Side-chain preferences at an antibody interface with a YgiT-type zinc finger

A single leucine, set within a cysteine pair near the amino terminus, lies where the heavy and light chains of an antibody Fv converge on their target, a bacterial YgiT-type zinc finger domain-containing protein. All structures described here are computed, and the effects on binding are estimates that no experiment has tested.

Target sequence: MKCDLCGGKVEKKLVSYTLFYEGHWIIVENVPAKVCQQCGEKLFSPPTVERLQKIIWGKKKPQRKVKTPVFDLSSI

Starting Fv: VH: QVQLVQSGAEVKKPGASVKVSCKAFGYVNINANIHWVRQAPGQGLEWVGWINPLNGEKRYAQKFQGRVTMTRDTSISTAYMELSRLRSDDTAVYYCAREFRARPGNLIHYWGQGTMVTVSS VL: DIQMTQSPSSVSASVGDRVTIACQASQSISNNLNWYQQRPGKAPQLLIYKASNLVSGVPSRFSGSGSGTDFTLTINSLQPEDFATYYCQQDYSYPVTFGGGTKLEIK

Structure prediction before any mutation:
């Protein structure tokens, strides 16, 4: 399987997906994707995209939450 | 692999609005923005703006601020561009295009077939 | 905004010729310069990204070079299908801007 841009090898992997949505950071782990091993492009199937949409817009209850440090460059 | 299909040609009168759709088929990068680029007859390419189909984040070229609205439906496979208060110089082919998110930058790689919008009295 | 200036605006050439198209940015854009081909009545197609990298499937007669402000697209041994309009485009900063285009016509 070859990447449409760079011609690199594309492999199926589980990836983590992180996004900022409506004032919150959301992490979705173990997402199936096709990943170009040369340029790093990640591609998701229509069913996978639909599942992510339901989690994000449906505001499903997360399995866990994590704390993350926040810095404000104007205060440093 | 990725195919973008746009809605059909439109003929509008000055002062009206037009809404063009863009649907993606196949595997997609869900972080990739959908850009809108127009081309007046015999002219070059002009960037209108982009929308992120997942989170709804958007950016418009200053020229179009106040007249353009980019949206997506609840499916990230379809994006829309609406241009209001049309003028004759808005006559153009409007393309949607999707990023390839190879770092760095906004590498526009996948293009729709274009939608002709004609504005005439 | 970063202005992209292409030259020439048009060029007439024959099958088999070598053609060079120039693109100049109004400020340094590193190597964040892409080249597109647009055949009449068709959407643009990406040929070269990051100044010099050919998109998979693009014929090797196409090449790109440059960095900073001055960039070139070279087409060796023109083929009939190469007669089209070519655009450079920077993706260094917003807003995304395109060159004015270079129309390559058959002599």
């Amino acid at each position: 399987m070859k990447c449409d841009l760079c011609g690199g090898k594309v492999e199926k992997k589980l990836v983590s997906y992180t996004l900022f949505y409506e004032g919150h950071w959301i992490i979705v782990e173990n997402v199936p994707a096709k990943v170009c091993q040369q340029c790093g492009e990640k591609l998701f199937s229509p069913p996978t995209v639909e599942r992510l949409q339901k989690i994000i817009w449906g505001k499903k209850k997360p399995q866990r939450k994590v704390k993350t440090p926040v810095f404000d460059l104007s205060s440093i | 692999q990725v195919q973008l299909v746009q809605s059909g040609a439109e003929v509008k009168k000055p002062g009206a609005s037009v809404k063009v759709s863009c649907k993606a088929f196949g595997y997609v990068n869900i972080n990739a923005n959908i850009h809108w680029v127009r081309q007046a007859p015999g002219q070059g390419l002009e960037w209108v703006g982009w929308i992120n189909p997942l989170n709804g984040e958007k950016r418009y070229a200053q020229k179009f601020q106040g007249r353009v609205t980019m949206t997506r439906d609840t499916s990230i496979s379809t994006a829309y561009m609406e241009l209001s208060r049309l003028r004759s110089d808005d006559t153009a082919v409007y393309y949607c295009a999707r990023e390839f998110r190879a770092r760095p930058g906004n590498l526009i790689h996948y293009w729709g077939q274009g939608t002709m919008v004609t504005v005439s009295s | 905004d970063i202005q992209m200036t292409q030259s020439p605006s048009s060029v007439s050439a024959s099958v088999g010729d070598r053609v060079t198209i120039a693109c100049q940015a109004s400020q340094s854009i590193s190597n964040n310069l892409n080249w597109y081909q647009q055949r009449p009545g068709k959407a643009p197609q990406l040929l070269i990204y990051k100044a010099s990298n050919l998109v998979s499937g693009v014929p090797s007669r196409f090449s790109g070079s440059g960095s900073g402000t001055d960039f070139t697209l070279t087409i060796n041994s023109l083929q009939p299908e190469d007669f089209a309009t070519y655009y450079c485009q920077q993706d260094y900063s917003y807003p995304v801007t395109f060159g004015g285009g270079t129309k390559l016509e058959i002599k």

Numbering is sequential along each chain. Antibody residues are labelled heavy or light, and unlabelled residues belong to the target. In the starting complex, CDR-H3 and the light chain surround that leucine, Leu5. CDR-H1 runs alongside Glu41 to Ser45, while CDR-H2 reaches a largely hydrophobic patch around Tyr17, Ile56 and Trp57. Each variant is built on and compared with the reference, the best design so far, initially the starting Fv.

1. Heavy L54E and F100L alter a CDR-H2 leucine lying against Tyr17, Leu19 and Ile56, and a CDR-H3 phenylalanine touching Cys3, Leu5, Cys39 and Glu41. Predicted affinity is compromised. Neither new side chain can be placed reliably, although a carboxylate would plausibly be costly to bury in the hydrophobic patch.

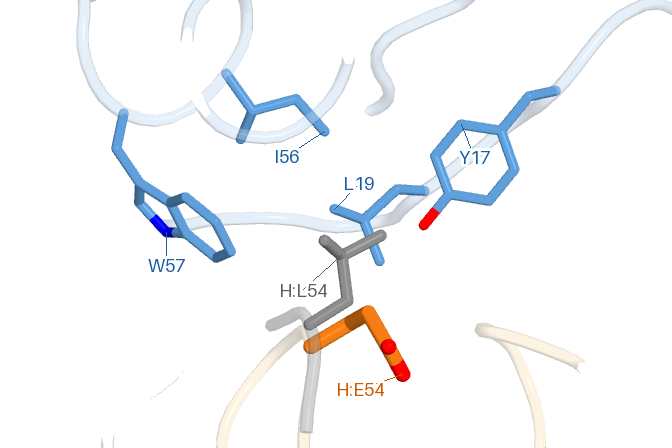
Heavy L54E, with the old side chain in gray, the new one in orange, and target Tyr17, Leu19, Ile56 and Trp57 in blue. The close-ups each come from a single predicted structure, whose polar contacts are dashed; the text goes by what most predictions agree on, which may be fewer bonds.

2. Heavy N29Y and A102R replace a CDR-H1 asparagine hydrogen-bonded to Glu41 and a CDR-H3 alanine resting on Cys39. With both included, the binder is expected to underperform the reference. The resulting geometry is uncertain, but both replacements are much larger and may crowd the interface.

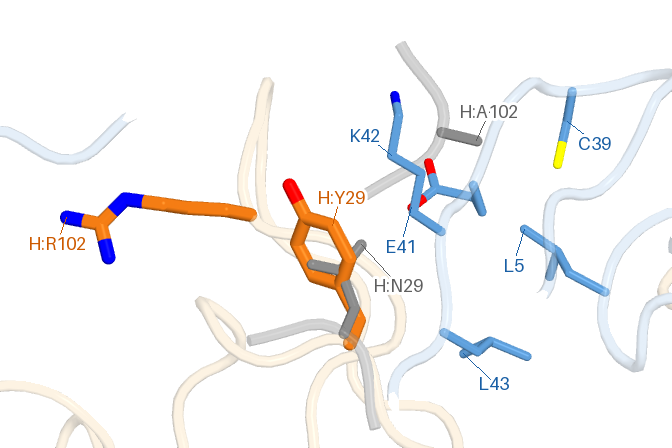
Heavy N29Y and A102R with target Leu5, Cys39, Glu41, Lys42 and Leu43.

3. Heavy N31M and light V55E change a CDR-H1 asparagine hydrogen-bonded to Tyr17 and a CDR-L2 valine touching Leu5. On this prediction, the pair would make binding far weaker. No dependable arrangement emerges; one possible cost is a negative charge beside the nonpolar Leu5.

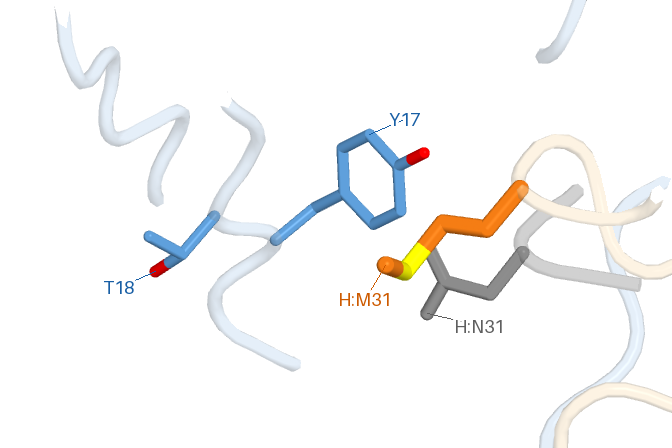
Heavy N31M with target Tyr17 and Thr18.

4. Heavy Y27N and I30Y both fall in CDR-H1, where the tyrosine covers Lys34, Leu43, Phe44 and Ser45, and the isoleucine meets Tyr17, Phe44 and Val49. Modelled affinity is reduced. The new contacts are unresolved, but the first mutation may give up a broad packing surface while the second overfills its site.

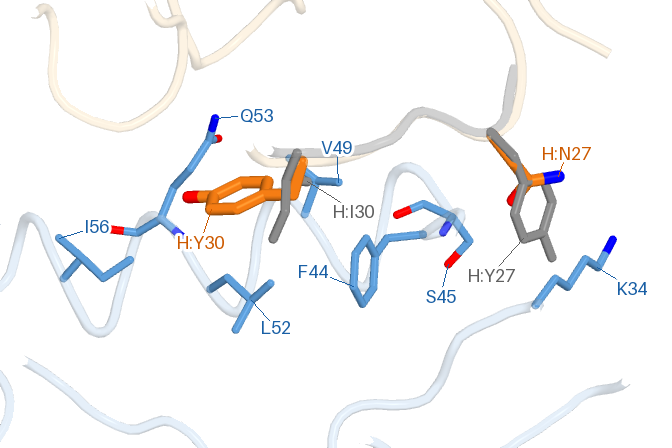
Heavy Y27N and I30Y with target residues including Lys34, Phe44, Ser45 and Val49.

5. Heavy Y27L replaces the same ring over Lys34 and Leu43, and light Y49W replaces a framework tyrosine bordering Leu5. A binder carrying both is predicted to fall behind the reference. Its placement is unclear, so loss of the flat ring and crowding near Leu5 are only candidate explanations.

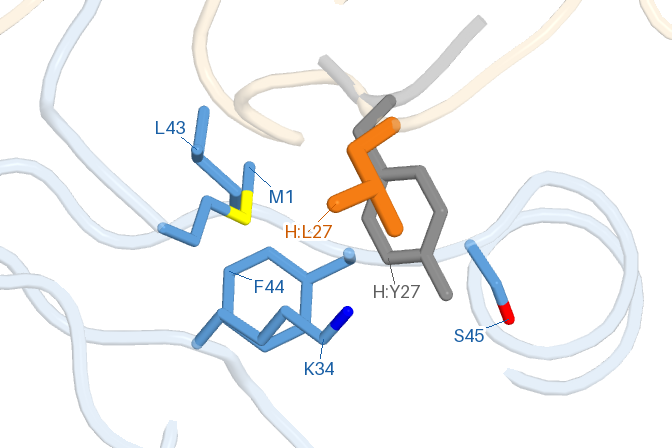
Heavy Y27L with target Met1, Lys34, Leu43, Phe44 and Ser45.

6. Heavy L54F and F100H exchange the leucine beside Tyr17, Leu19 and Ile56, and the phenylalanine between Leu5 and Glu41. As computed, they would make binding stronger, and this variant becomes the reference. Heavy Phe54 spans Tyr17 and the helical residues Val49, Leu52, Gln53, Ile56 and Trp57. Heavy His100 hydrogen-bonds to Glu41, and heavy Asn29 to the Lys42 backbone. Fuller hydrophobic coverage and a polar partner for the glutamate could both contribute.

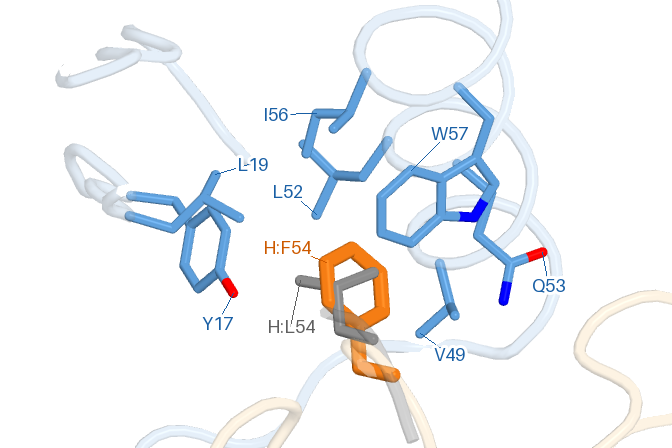
Heavy L54F with target Tyr17, Leu19, Val49, Leu52, Gln53, Ile56 and Trp57.

7. Heavy Y27P and N29R substitute the tyrosine over Leu43 and Phe44 and the asparagine that now touches Glu41 and bonds to Lys42. Predicted affinity is severely compromised. There is no trustworthy structure to inspect, but proline may distort the loop just where heavy Val28 pairs with the Phe44 backbone.

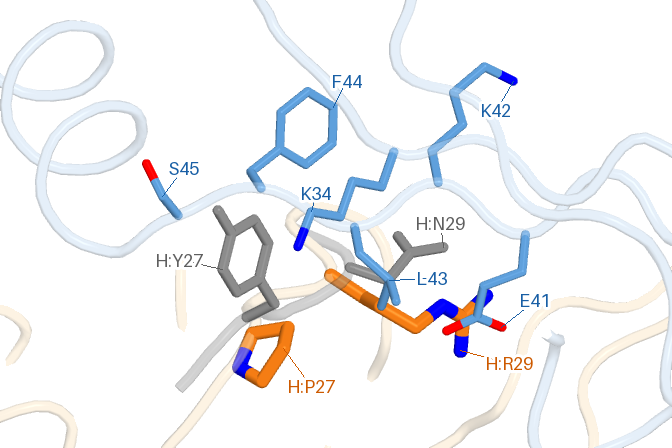
Heavy Y27P and N29R with target Lys34 and Glu41 through Ser45.

8. Heavy A102S and H109F modify CDR-H3, where the alanine touches Cys39 and the histidine lies on Leu5 while bonding to the Asp4 backbone. With these included, the binder is expected to outbind the reference, and both are carried forward. Heavy Ser102 stays on Cys39, heavy Phe109 covers Asp4 and Leu5, and heavy Arg103 gains a hydrogen bond to the Gln38 backbone. A more hydrophobic enclosure for Leu5 may outweigh the lost histidine bond, though the serine's share is unknown.

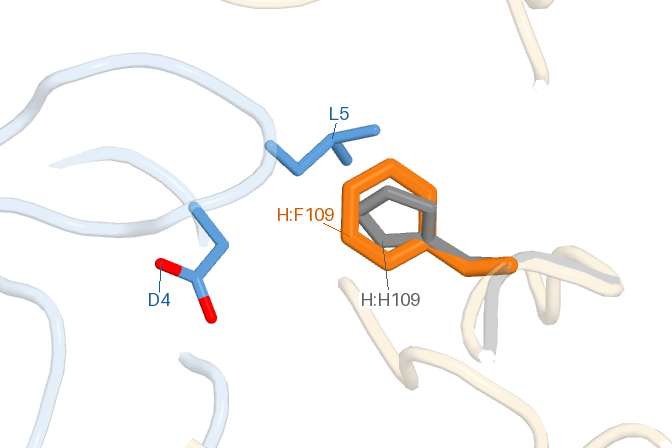
Heavy H109F with target Asp4 and Leu5.

9. Heavy V28I and R101I affect residues that hydrogen-bond through their backbones, to Phe44 and Glu41 respectively. The prediction is for weaker binding. Both bonds persist and heavy Ile28 reaches Val49, while heavy His100 leaves Cys3. These small shifts do not clearly explain the decline.

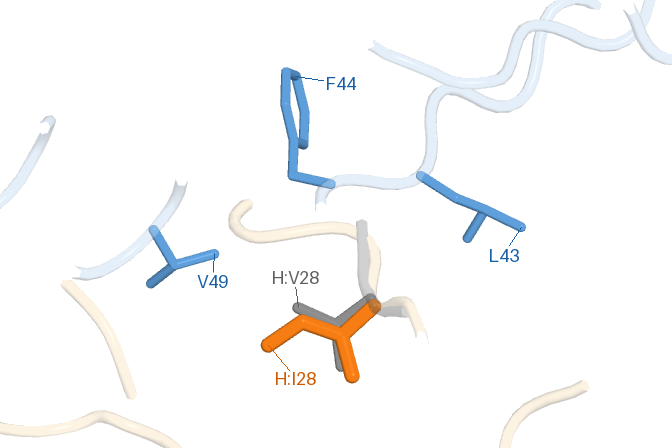
Heavy V28I with target Leu43, Phe44 and Val49.

10. Heavy I30V shortens the isoleucine among Tyr17, Phe44 and Val49, and heavy F109W enlarges the ring on Asp4 and Leu5. Computed affinity falls sharply. Heavy Val30 keeps the same partners, but heavy Trp109 loses Leu5, and the hydrogen bonds from heavy Asn29 to Lys42 and heavy Asn31 to Tyr17 disappear. An oversized ring, looser CDR-H1 packing or both may unsettle the fit.

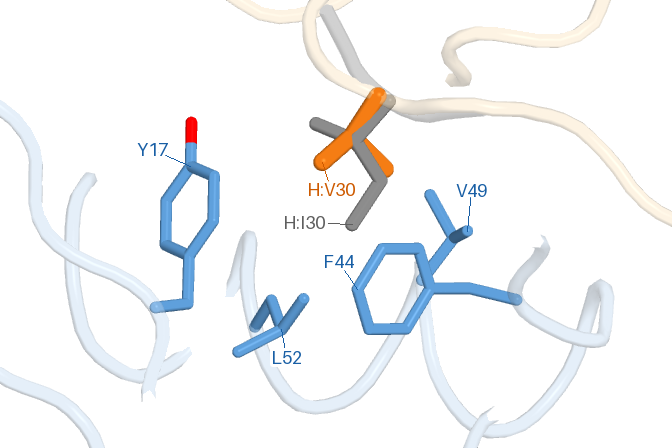
Heavy I30V with target Tyr17, Phe44, Val49 and Leu52.

11. Heavy Y110T replaces a CDR-H3 tyrosine that lies against Asp4 and hydrogen-bonds to it, while light L54V changes a CDR-L2 residue grazing Leu5. The binder is predicted to trail the reference when it carries both. Light Val54 remains peripheral, and heavy Thr110 makes no lasting target contact, probably because threonine is too short to bring its hydroxyl to Asp4.

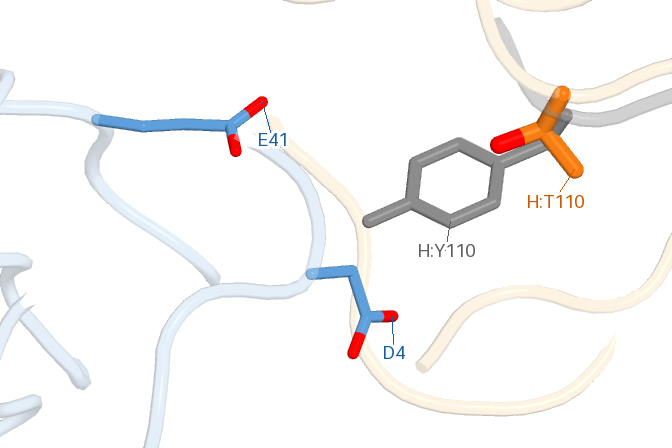
Heavy Y110T with target Asp4 and Glu41.

12. Heavy G26S alters a CDR-H1 glycine at the fringe of Phe44 and Pro46, and heavy F109L alters the ring over Asp4 and Leu5. In the model, these would weaken binding. Heavy Ser26 only brushes Pro46 and heavy Leu109 retains both partners, so the contacts reveal little. Leucine may cover less surface, or the loop may need glycine's flexibility.

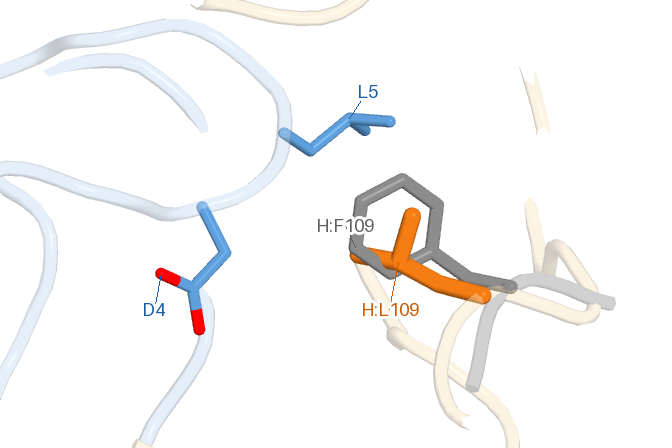
Heavy F109L with target Asp4 and Leu5.

13. Heavy N29Y and N31R replace the asparagines bonded to the Lys42 backbone and to Tyr17. Predicted affinity is greatly reduced. Heavy Tyr29 touches only Glu41, heavy Arg31 bonds instead to the Thr18 backbone, and heavy Ser102 and heavy Arg103 lose contacts with Cys39. Added bulk in CDR-H1 may therefore shift CDR-H3 as well.

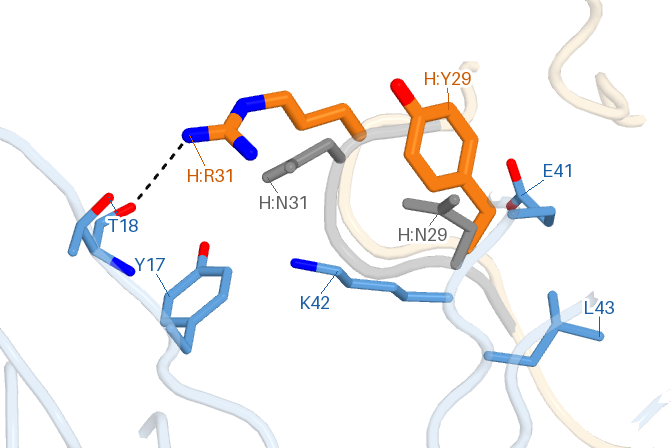
Heavy N29Y and N31R with target Tyr17, Thr18, Glu41, Lys42 and Leu43.

14. Heavy Y27F removes the hydroxyl from the ring over Lys34 and Leu43, and heavy R103S shortens a CDR-H3 arginine bonded to the backbones of Gln38 and Cys39. This binder is expected to track the reference closely, and neither mutation is kept. Heavy Phe27 preserves the tyrosine's contacts, while heavy Ser103 retains only the main-chain bond to Cys39. Both the hydroxyl and the Gln38 bond appear dispensable.

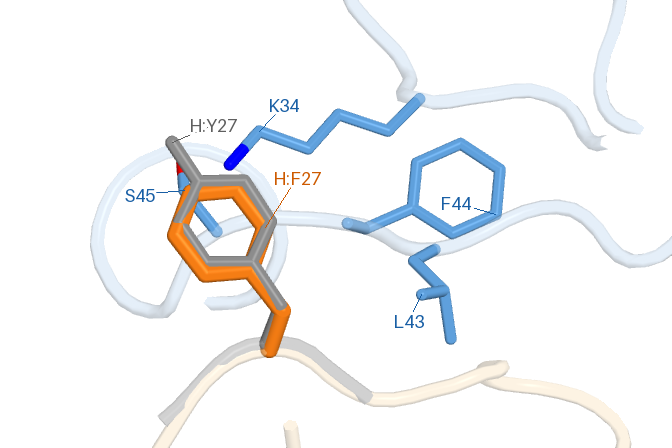
Heavy Y27F with target Lys34, Leu43, Phe44 and Ser45.

15. Heavy Y27W and N29Y enlarge the ring over Lys34 and Leu43 and the asparagine beside Glu41 and Lys42. On this prediction, binding would be weaker. Heavy Trp27 extends to Ala33 and heavy Tyr29 lies along Glu41 to Leu43, but the Lys42 hydrogen bond is gone, as is that between heavy His100 and Glu41. The wider packing apparently fails to repay these polar losses.

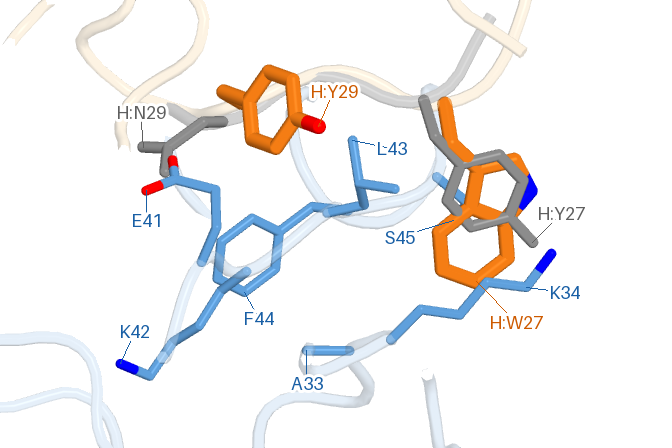
Heavy Y27W and N29Y with target Ala33, Lys34 and Glu41 through Ser45.

16. Heavy N31L replaces the asparagine bonded to Tyr17, and heavy P104N replaces a CDR-H3 proline with no persistent target contact. Predicted affinity is improved, and both mutations are retained. Heavy Leu31 merely skims Tyr17, while heavy Asn104 reaches Leu5, heavy Ser102 meets Glu41 and heavy Asn55 touches Trp57. Heavy Asn29 loses its Lys42 bond. Removing proline may let CDR-H3 settle closer, although the effects of the two mutations cannot be separated.

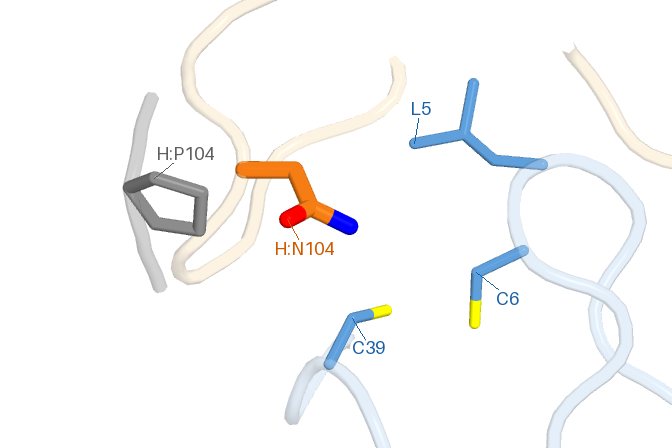
Heavy P104N with target Leu5, Cys6 and Cys39.

Variant 16 is the best design overall, combining heavy N31L, L54F, F100H, A102S, P104N and H109F. It is predicted to bind far better than the starting Fv, with moderate confidence in the modelled interface.

Final Fv: VH: QVQLVQSGAEVKKPGASVKVSCKAFGYVNILANIHWVRQAPGQGLEWVGWINPFNGEKRYAQKFQGRVTMTRDTSISTAYMELSRLRSDDTAVYYCAREHRSRNGNLIFYWGQGTMVTVSS VL: DIQMTQSPSSVSASVGDRVTIACQASQSISNNLNWYQQRPGKAPQLLIYKASNLVSGVPSRFSGSGSGTDFTLTINSLQPEDFATYYCQQDYSYPVTFGGGTKLEIK

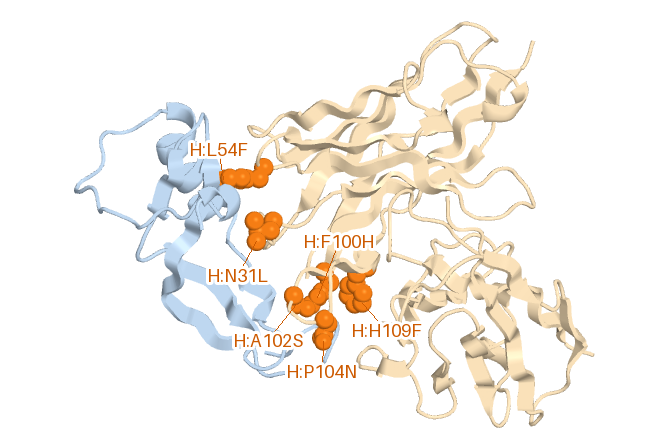
The final complex, with the target in pale blue, the binder in pale orange, and side chains that differ from the start as orange spheres.

Because every variant pairs two mutations, preferences at single positions remain inferences. The predictions favor a mostly hydrophobic enclosure for Leu5, formed by heavy Leu107, heavy Phe109, light Tyr49 and light Val55, with heavy Asn104 alongside. They favor hydrogen-bonding rings at the acidic residues, heavy Tyr110 for Asp4 and heavy His100 for Glu41. Elsewhere they prefer heavy Phe54 against the helix, heavy Ile30 between Tyr17 and Phe44, and tyrosine or phenylalanine at heavy position 27. Compact side chains suit heavy positions 29 and 102, close to the backbone pairings with Phe44 and Cys39, whereas heavy position 31 need not bond to Tyr17.

The predictions disfavor negative charge beside the hydrophobic patches, bulky residues at heavy positions 29 and 102, loss of the ring at heavy positions 27, 109 or 110, and tryptophan in place of the smaller rings at heavy 27, heavy 109 or light 49. On this surface they favor side chains matched in size and polarity to their sites over those that simply touch more of the target.